Researcher: The target is AMP-binding protein from *Pseudoalteromonas byunsanensis*, and the binder is a 72-residue minibinder.

Target sequence: MHYKKNNINQIDASIPEEHYTKLVFEWNDTDKAYPQANTLAQLFSAQAQLCPDAIALVYEHEQVSYQALDDASNRLAREIRAQYLASHGHALTPGTLIGVYLERSVNMVVSILAVLKAGGAYVPLSPEYPHARIEYILDDTATGLIVTEPHHQAQLAQWLEQDTMAMVSASTAWS

Starting binder sequence: MSPRALFFQLFLEVLLRYLQGPGEEEDEEPFKKEFTERFMKFFEEYSEGMSEEEREQLKRLFKAFFEAFFGH

The predicted pose of the binder on its target:
Amino acid sequence: MHYKKNNINQIDASIPEEHYTKLVFEWNDTDKAYPQANTLAQLFSAQAQLCPDAIALVYEHEQVSYQALDDASNRLAREIRAQYLASHGHALTPGTLIGVYLERSVNMVVSILAVLKAGGAYVPLSPEYPHARIEYILDDTATGLIVTEPHHQAQLAQWLEQDTMAMVSASTAWS
Amino acid sequence: MSPRALFFQLFLEVLLRYLQGPGEEEDEEPFKKEFTERFMKFFEEYSEGMSEEEREQLKRLFKAFFEAFFGH
Repeated sequence: MHYKKNNINQIDASIPEEHYTKLVFEWNDTDKAYPQANTLAQLFSAQAQLCPDAIALVYEHEQVSYQALDDASNRLAREIRAQYLASHGHALTPGTLIGVYLERSVNMVVSILAVLKAGGAYVPLSPEYPHARIEYILDDTATGLIVTEPHHQAQLAQWLEQDTMAMVSASTAWS
Repeated sequence: MSPRALFFQLFLEVLLRYLQGPGEEEDEEPFKKEFTERFMKFFEEYSEGMSEEEREQLKRLFKAFFEAFFGH
């Protein structure tokens, strides 16, 4: 379901906001007529090739260029696919749910991009969530691989008691 | 900076700051709303200076973002 209700019109009668709402829904409705678009991951990589040295992300005291993000997420995407295959005995297929268990960080962004590049679908797993919520999400999604960091892996393994749950360290993006 | 580069800065910033919000089944709604509002403000602010082709490229990026994160 797309966002199509008149709630935006009710909230603010401003012409620009009504125009926003109509544009968003009209774009979604007319996208069928457009030529096949590249995926978000492909479009990001294309942008990185155009401006590799430009700063794409600033967080706290870190600045990360487009090329650094593209390279790191490509490397992590390859690791995700390899580890998924090794753990499950079959290749990751489009739309496969991949959890990301990381604090807000550059590595969280790299990992989300890597999941998309691997062909997976992102499942949010904040370390700030209560343990029971993490279990619920993983059970509900049947997630078979989590991208995380070494300092979380032992805790996750202890909580999950699952032999088929693969874990990948986001730090491998930078090696 | 080109409009595409500005879009990806916005995308990555919203991803970093607003993804994985409060832990309810509808965690996507605050993120979805925030990105949509920021994108539309960005698009409106820069659209007069863009060619028709640049505007279409930004619409395609917005669609690709929605498919990646909300195309369930």

Nobody has made or tested any binder discussed here; every structure and every effect on binding is a computed prediction.

The first variant combines L16E, K41R and F69I. In the starting design, Leu16 on helix 1 sits against the target's Leu57, Tyr59, Ser105 and Val109, and its backbone hydrogen-bonds to Arg104. Lys41 on helix 2 has no lasting contact. Phe69 on helix 3 meets Ile112, Leu116 and Tyr122. What happens?

Modeller: The variant is far less likely to bind, by the model, so the starting design remains the running best. No reliable pose emerges, which leaves no new contacts to read. A likely contributor is L16E, which puts a negative charge where a nonpolar side chain had met Leu57 and Val109, but the three replacements are not separated.

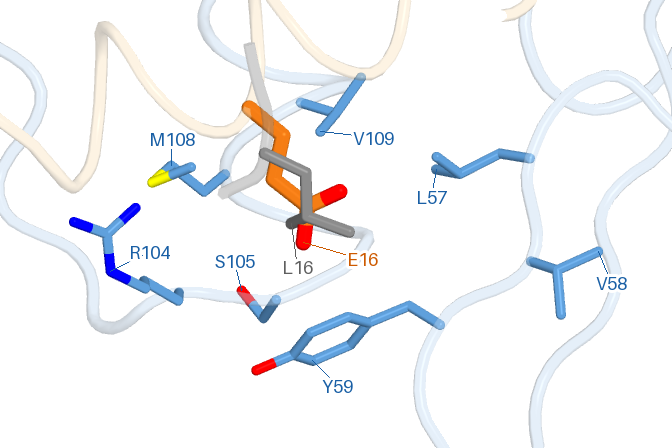
L16E laid onto the earlier design's pose, with the old side chain gray, the new one orange and target residues including Leu57, Tyr59, Arg104 and Val109 blue. Each close-up shows one of several predicted models, with close polar atoms joined by dashes; the description keeps to bonds found in a majority of the models.

Researcher: Next come F8W, F11M, L19G and A68L. Phe8 on helix 1 lies among the target's Leu40, Leu43, Phe44, Gln47 and Tyr66, and Phe11, one turn on, touches Leu40 and Leu113. Leu19, in the loop after helix 1, rests on Tyr122. Ala68 on helix 3 makes only slight contact with Leu40 and Leu116.

Modeller: Predicted affinity increases by a large margin, and this variant becomes the running best. Trp8 keeps all five of Phe8's contacts, while Met11 holds none steadily. Gly19 makes a backbone hydrogen bond to Tyr122, and Leu68 now reaches Leu116 and Tyr122. The larger nonpolar side chain at 68 probably helps, though the pose also shifts and the four replacements share the credit.

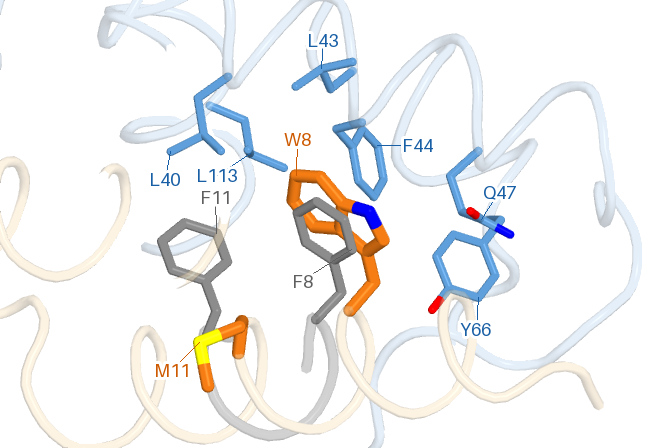
F8W and F11M beside the target's Leu40, Leu43, Phe44, Gln47, Tyr66 and Leu113.

Researcher: Now L16F, G19F, G21V and K59L. Leu16 still covers Leu57, Tyr59, Ser105 and Val109, now with Arg104 as well, and keeps its backbone hydrogen bond to Arg104. Gly19 has the backbone bond to Tyr122. Gly21, in the same loop, lightly brushes Pro124 and Tyr129, and Lys59 on helix 3 lies against Trp27.

Modeller: Predicted binding is sharply reduced, and the running best stays. The model finds no dependable placement for this binder, so its contacts cannot be compared. Three of the replacements add bulk, two of them at glycines, so crowding is a reasonable suspicion, but no single one can be blamed.

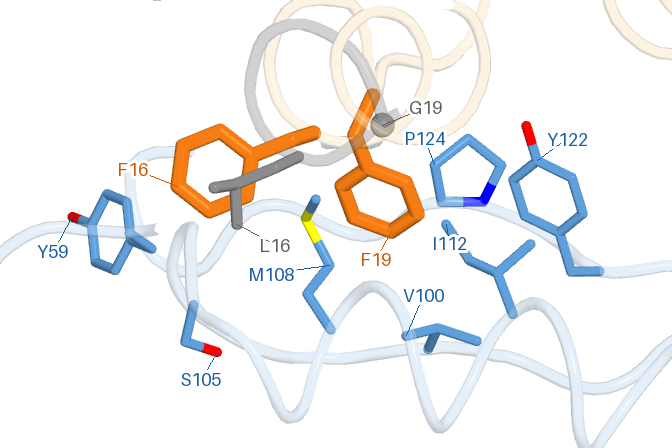
L16F and G19F beside target residues including Tyr59, Ser105, Ile112, Tyr122 and Pro124.

Researcher: The next variant carries L12A, R17A and E37Y. Leu12, midway along helix 1, presses on the target's Ala56 and Leu69. Arg17, near that helix's end, hydrogen-bonds to Arg104 through its backbone. Glu37 on helix 2 makes a faint contact with Tyr20.

Modeller: This one is less likely to bind, by the model, and is not carried forward. Ala12 touches only Leu57, having given up Ala56 and Leu69. Ala17 keeps the backbone bond, which does not need the arginine side chain. Tyr37 gains Asp12, Ile15 and Tyr20, yet that does not rescue the variant. The smaller nonpolar surface at 12 may be the cost.

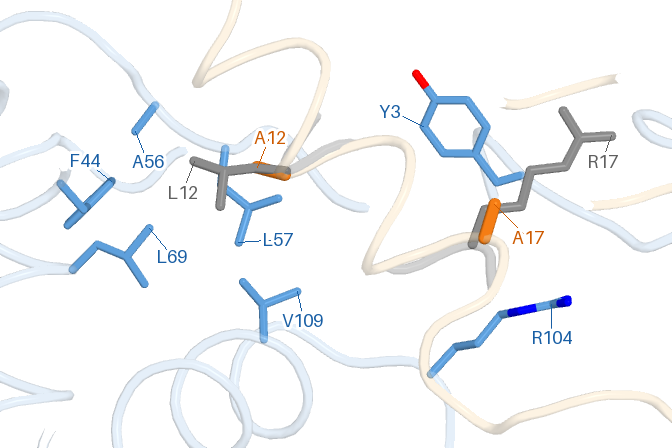
L12A and R17A beside target residues including Ala56, Leu57, Leu69 and Arg104.

Researcher: What about W8I, M40K and F65M? Trp8 touches Leu40, Leu43, Phe44, Gln47 and Tyr66. Met40 on helix 2 sits on Trp27, and Phe65 on helix 3 covers Leu40.

Modeller: Predicted binding is essentially unchanged, so the running best is kept. Ile8 retains every contact but Leu40, Lys40 has no steady partner, and Met65 still covers Leu40. As the pose shifts, backbone hydrogen bonds from Ala5 and Gln9 to Tyr66 disappear, while Phe7 and Met11 gain contact with Leu43 and Leu40 respectively. These gains and losses may roughly cancel.

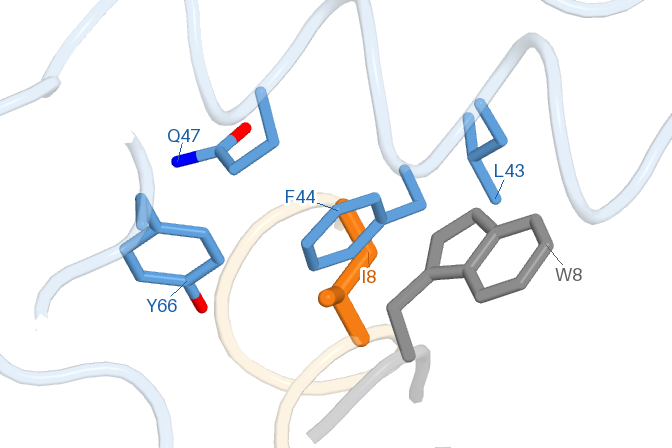
W8I beside the target's Leu43, Phe44, Gln47 and Tyr66, with the old binder laid onto the new pose.

Researcher: Then L15Y, Q20L, E37D and F62D. Leu15 on helix 1 rests on Ile112. Gln20, in the first loop, uses its side chain to hydrogen-bond to the backbone of Leu102 and also touches Glu103, Arg104, Met108 and Ser126. Glu37 is only marginally near Tyr20, and Phe62 on helix 3 lies on Trp27.

Modeller: The modelled interaction gets much weaker, and nothing is carried forward. Again no trustworthy pose comes out. F62D is one plausible culprit, since it swaps an aromatic side chain facing Trp27 for a charged one, but it arrives with three other replacements.

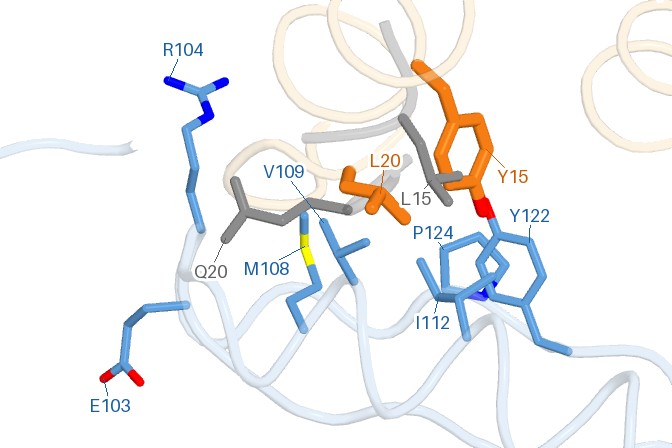
L15Y and Q20L laid onto the earlier design's pose, beside target residues including Arg104, Met108, Ile112 and Tyr122.

Researcher: Consider G23E, F43Y and A64E. Gly23, in the loop before helix 2, just grazes the target's Arg133. Phe43 on helix 2 has no steady contact, and Ala64 on helix 3 sits against Pro35 and Leu40.

Modeller: Predicted binding is improved, and this variant is the new running best. Glu23 makes a backbone hydrogen bond to Arg133, as does neighboring Pro22. Tyr43 meets Trp27, and Glu64 stays on Leu40 but leaves Pro35. A negative charge at 23 probably suits the positive Arg133 nearby, although the three replacements are never tested apart.

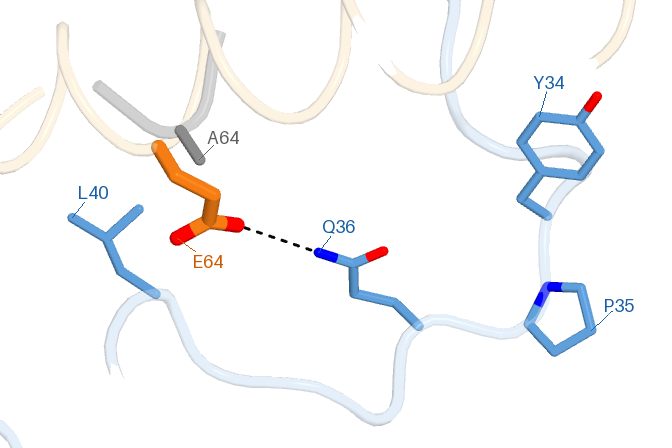
A64E beside the target's Tyr34, Pro35, Gln36 and Leu40.

Researcher: From there, R4L, L15A and L61R. Arg4, early in helix 1, hydrogen-bonds to Gln47. Leu15 rests on Ile112, and Leu61 on helix 3 touches Leu43.

Modeller: Predicted affinity decreases, and the running best holds. Leu4 loses the hydrogen bond and only skims Gln47. Ala15 has weak contact with Met108 and Val109 in place of Ile112, while Arg61 still reaches Leu43. The pose moves, and Glu23's backbone bond to Arg133 is lost. Trimming the nonpolar side chain at 15 is one likely cost among several.

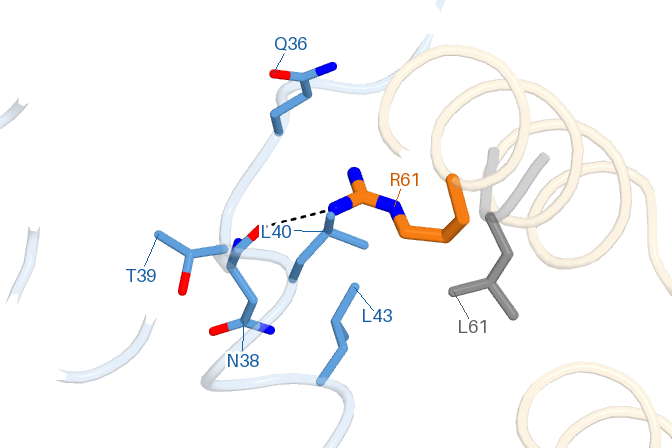
L61R beside the target's Gln36, Asn38, Thr39, Leu40 and Leu43.

Researcher: And E13D, F39Y and F62L? Glu13 on helix 1 is loosely near Leu57. Phe39 on helix 2 sits on Trp27, and Phe62 on helix 3 meets both Val24 and Trp27.

Modeller: By the model, this variant is far less likely to bind, so it is dropped. None of the three new residues keeps a steady target contact. Leu15 does gain Val109 as the pose shifts, but Glu37 loses Tyr20. The missing nonpolar contacts with Trp27 and Val24 may explain much of the fall.

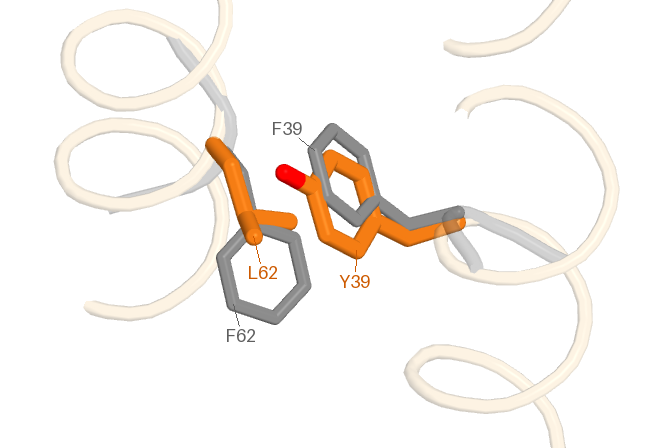
F39Y and F62L, with the old binder laid onto the new pose and no target residue close enough to be drawn.

Researcher: Next, R4W, W8V and T36N. Arg4 has its hydrogen bond to Gln47, and Trp8 its cluster of Leu40, Leu43, Phe44, Gln47 and Tyr66. Thr36, near the start of helix 2, touches Tyr20 and Val24.

Modeller: The modelled interaction gets stronger, and the variant becomes the running best. Trp4 lies against Tyr34, Pro35 and Leu43. Val8 keeps everything except Leu40, which Phe7 and Met11 now cover, and Phe7 also gains Leu43. Asn36 touches nothing steadily, and Ala5's backbone bond to Tyr66 goes. The broad aromatic surface of Trp4 likely helps, but the replacements came together.

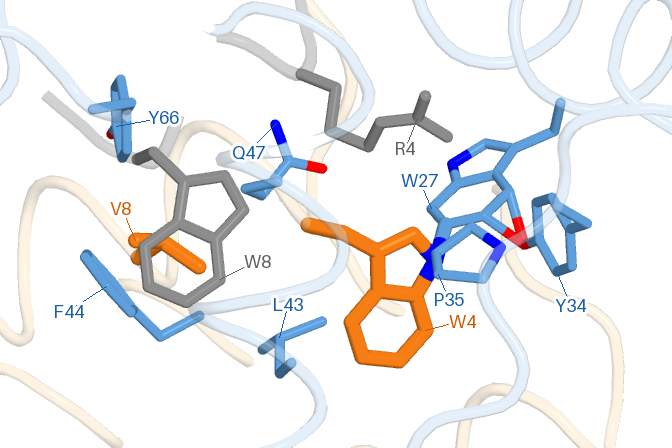
R4W and W8V beside target residues including Tyr34, Pro35, Leu43, Phe44 and Tyr66.

Researcher: The following variant has M1R, L12K and L16F. Met1 has no steady contact. Leu12 is surrounded by Phe44, Ala56, Tyr66 and Leu69, and Leu16 sits on Leu57, Tyr59 and Val109 with its backbone bonded to Arg104.

Modeller: Predicted binding drops a long way, and the running best is unchanged. The binder cannot be placed with any confidence. L12K would set a positive charge among mostly nonpolar neighbors, a probable problem, though L16F could contribute too.

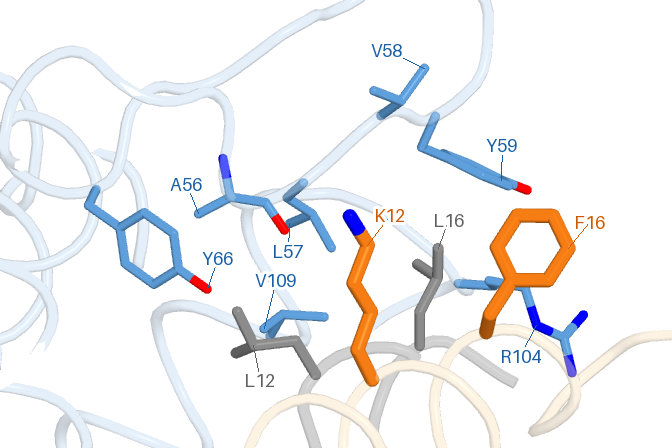
L12K and L16F laid onto the earlier design's pose, beside target residues including Ala56, Leu57, Tyr59, Tyr66 and Val109.

Researcher: Now F7L, Q20W and L68V. Phe7 on helix 1 covers Leu40 and Leu43. Gln20 touches Glu103, Arg104 and Met108, and Leu68 on helix 3 meets Leu116 and Tyr122.

Modeller: This variant is much less likely to bind, by the model, and is set aside. Leu7 keeps Leu43 but loses Leu40. Trp20 touches Val100, Leu102, Met108, Pro124 and Ser126, and its side chain hydrogen-bonds to the backbone of Leu102. Val68 keeps both partners. The contacts do not account for so large a fall: Trp20 actually touches more of the target than Gln20 did.

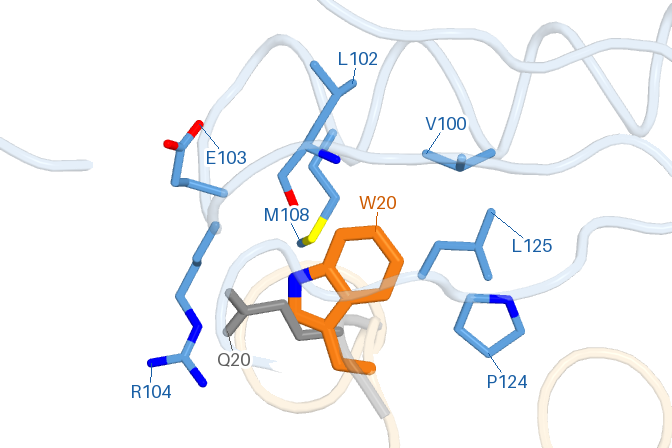
Q20W beside target residues including Val100, Leu102, Arg104, Met108 and Pro124, with the old binder laid onto the new pose.

Researcher: How do W4Y, A5F, E24W and E54L fare? Trp4 touches Tyr34, Pro35 and Leu43, and Ala5 beside it lightly contacts Gln47 and Tyr66. Glu24, in the loop before helix 2, is marginally near Arg133. Glu54 on helix 3 lies against Tyr34.

Modeller: Predicted affinity decreases strongly, and the running best stays. Tyr4 holds only Leu43, while Phe5 gains Cys51 and Tyr66. Trp24 and Leu54 have no steady contact. Elsewhere Phe7 loses Leu40 and Met11 loses Phe44. Tyrosine's smaller aromatic surface at 4 may be part of the reason.

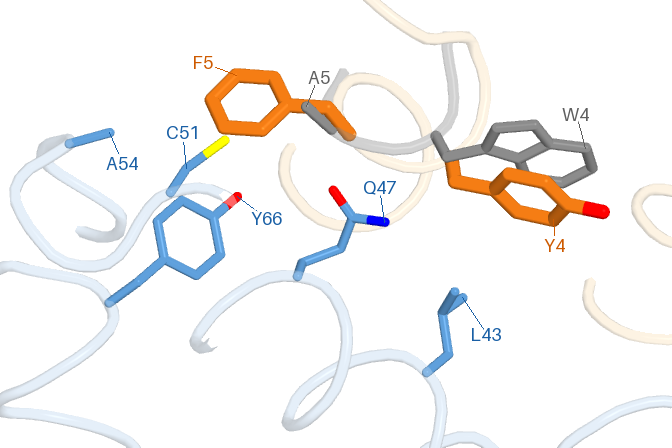
W4Y and A5F beside the target's Leu43, Gln47, Cys51, Ala54 and Tyr66, with the old binder laid onto the new pose.

Researcher: Next are E25S, E48D and F65N. Glu25, at the start of helix 2, has a slight contact with Arg133. Glu48, further along, has none that lasts. Phe65 on helix 3 covers Leu40.

Modeller: Predicted binding is greatly reduced, so the running best survives. Ser25 and Asp48 make no steady contact, and Asn65 keeps only a weak touch on Leu40. Phe7 also lets go of Leu40 as the pose shifts. A polar side chain probably suits Leu40 poorly; Met65, which stayed nonpolar, kept that contact in a variant that came out level.

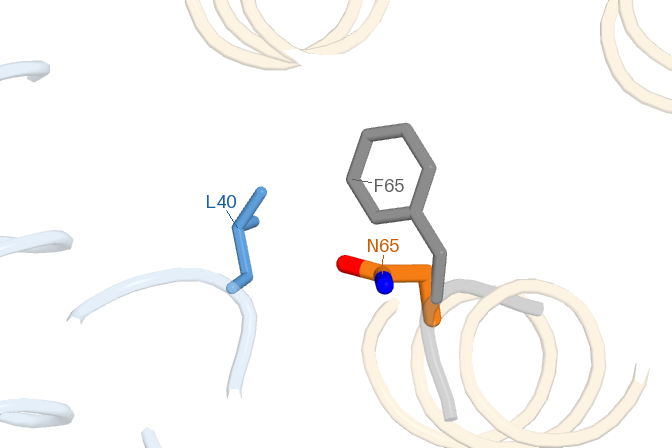
F65N beside the target's Leu40, with the old binder laid onto the new pose.

Researcher: Then K59L, R60T, E64A and H72V, all on or just after helix 3. Lys59 has no steady contact. Arg60 hydrogen-bonds to Asn38. Glu64 touches Thr39 and Leu40, and its side chain hydrogen-bonds to the backbone of Leu40. His72 is faintly near Leu97.

Modeller: The variant is less likely to bind, by the model, and is not kept. Leu59 gains Trp27, Thr60 moves to Pro35, Ala64 retains only Leu40, and Val72 has no steady contact. Gln57 also loses its side-chain hydrogen bond to the backbone of Ala37. Fewer polar links to the target's 37–40 stretch may explain the decline.

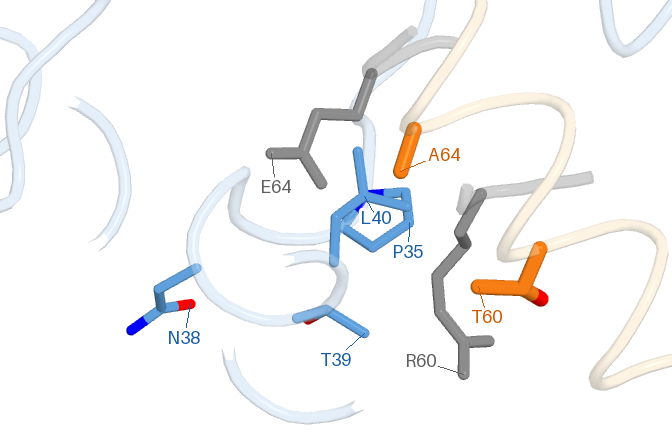
R60T and E64A beside the target's Pro35, Asn38, Thr39 and Leu40.

Researcher: What of P3F, R17Q, G21I and E54V? Pro3 has no steady contact. Arg17 has its backbone bond to Arg104, Gly21 slightly touches Pro124 and Tyr129, and Glu54 sits against Tyr34.

Modeller: The modelled interaction becomes far weaker, and the running best stands. No pose can be relied on. Isoleucine's bulk at 21 may crowd the loop, which would also fit the earlier loss with valine there, but both came in mixed variants.

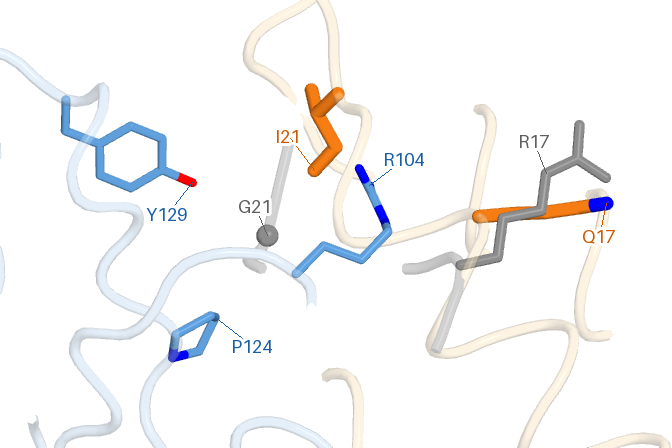
R17Q and G21I laid onto the earlier design's pose, beside the target's Arg104, Pro124 and Tyr129.

Researcher: Which design is the overall best, then?

Modeller: It is the variant that introduced R4W, W8V and T36N, on top of the two earlier improvements. Its predicted binding is far better than the starting design's.

Final binder sequence: MSPWALFVQLMLEVLLRYGQGPEEEEDEEPFKKEFNERFMKFYEEYSEGMSEEEREQLKRLFKEFFELFFGH

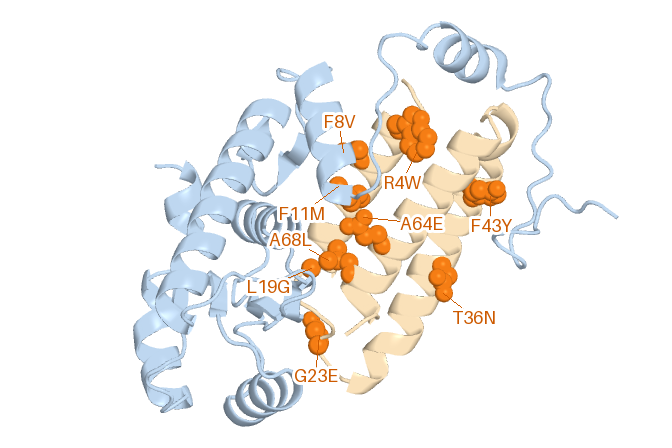
The whole final complex, with the target pale blue, the binder pale orange and the side chains that differ from the start shown as orange spheres.

Researcher: What does this target want from a binder?

Modeller: The predictions favor a nonpolar face on helix 1. Trp4, Phe7, Val8, Met11, Leu12, Leu15 and Leu16 together cover target residues from Tyr34 through Phe44, Ala56 to Tyr59, Tyr66 and Leu69, and Val109 to Leu113. Position 8 is forgiving, since tryptophan, isoleucine and valine all appear in variants that hold level or improve. Positions 12, 15 and 16 look stricter: every variant changing them loses, so leucine is the safer choice, and charge at 12 or 16 is best avoided.

In the first loop, glycine is favored at 19 and 21, and the backbone bonds from Gly19, Pro22 and Glu23 to the target are worth preserving. On helix 3, nonpolar residues suit 65 and 68, facing Leu40 and Leu116 with Tyr122, while Gln57, Arg60 and Glu64 supply polar links to residues 37–40. Phe39 and Phe62 also seem worth keeping, although the final pose shows no steady target contact for either.

Most of these lessons come from replacements made together, so they are predicted tendencies, not isolated effects.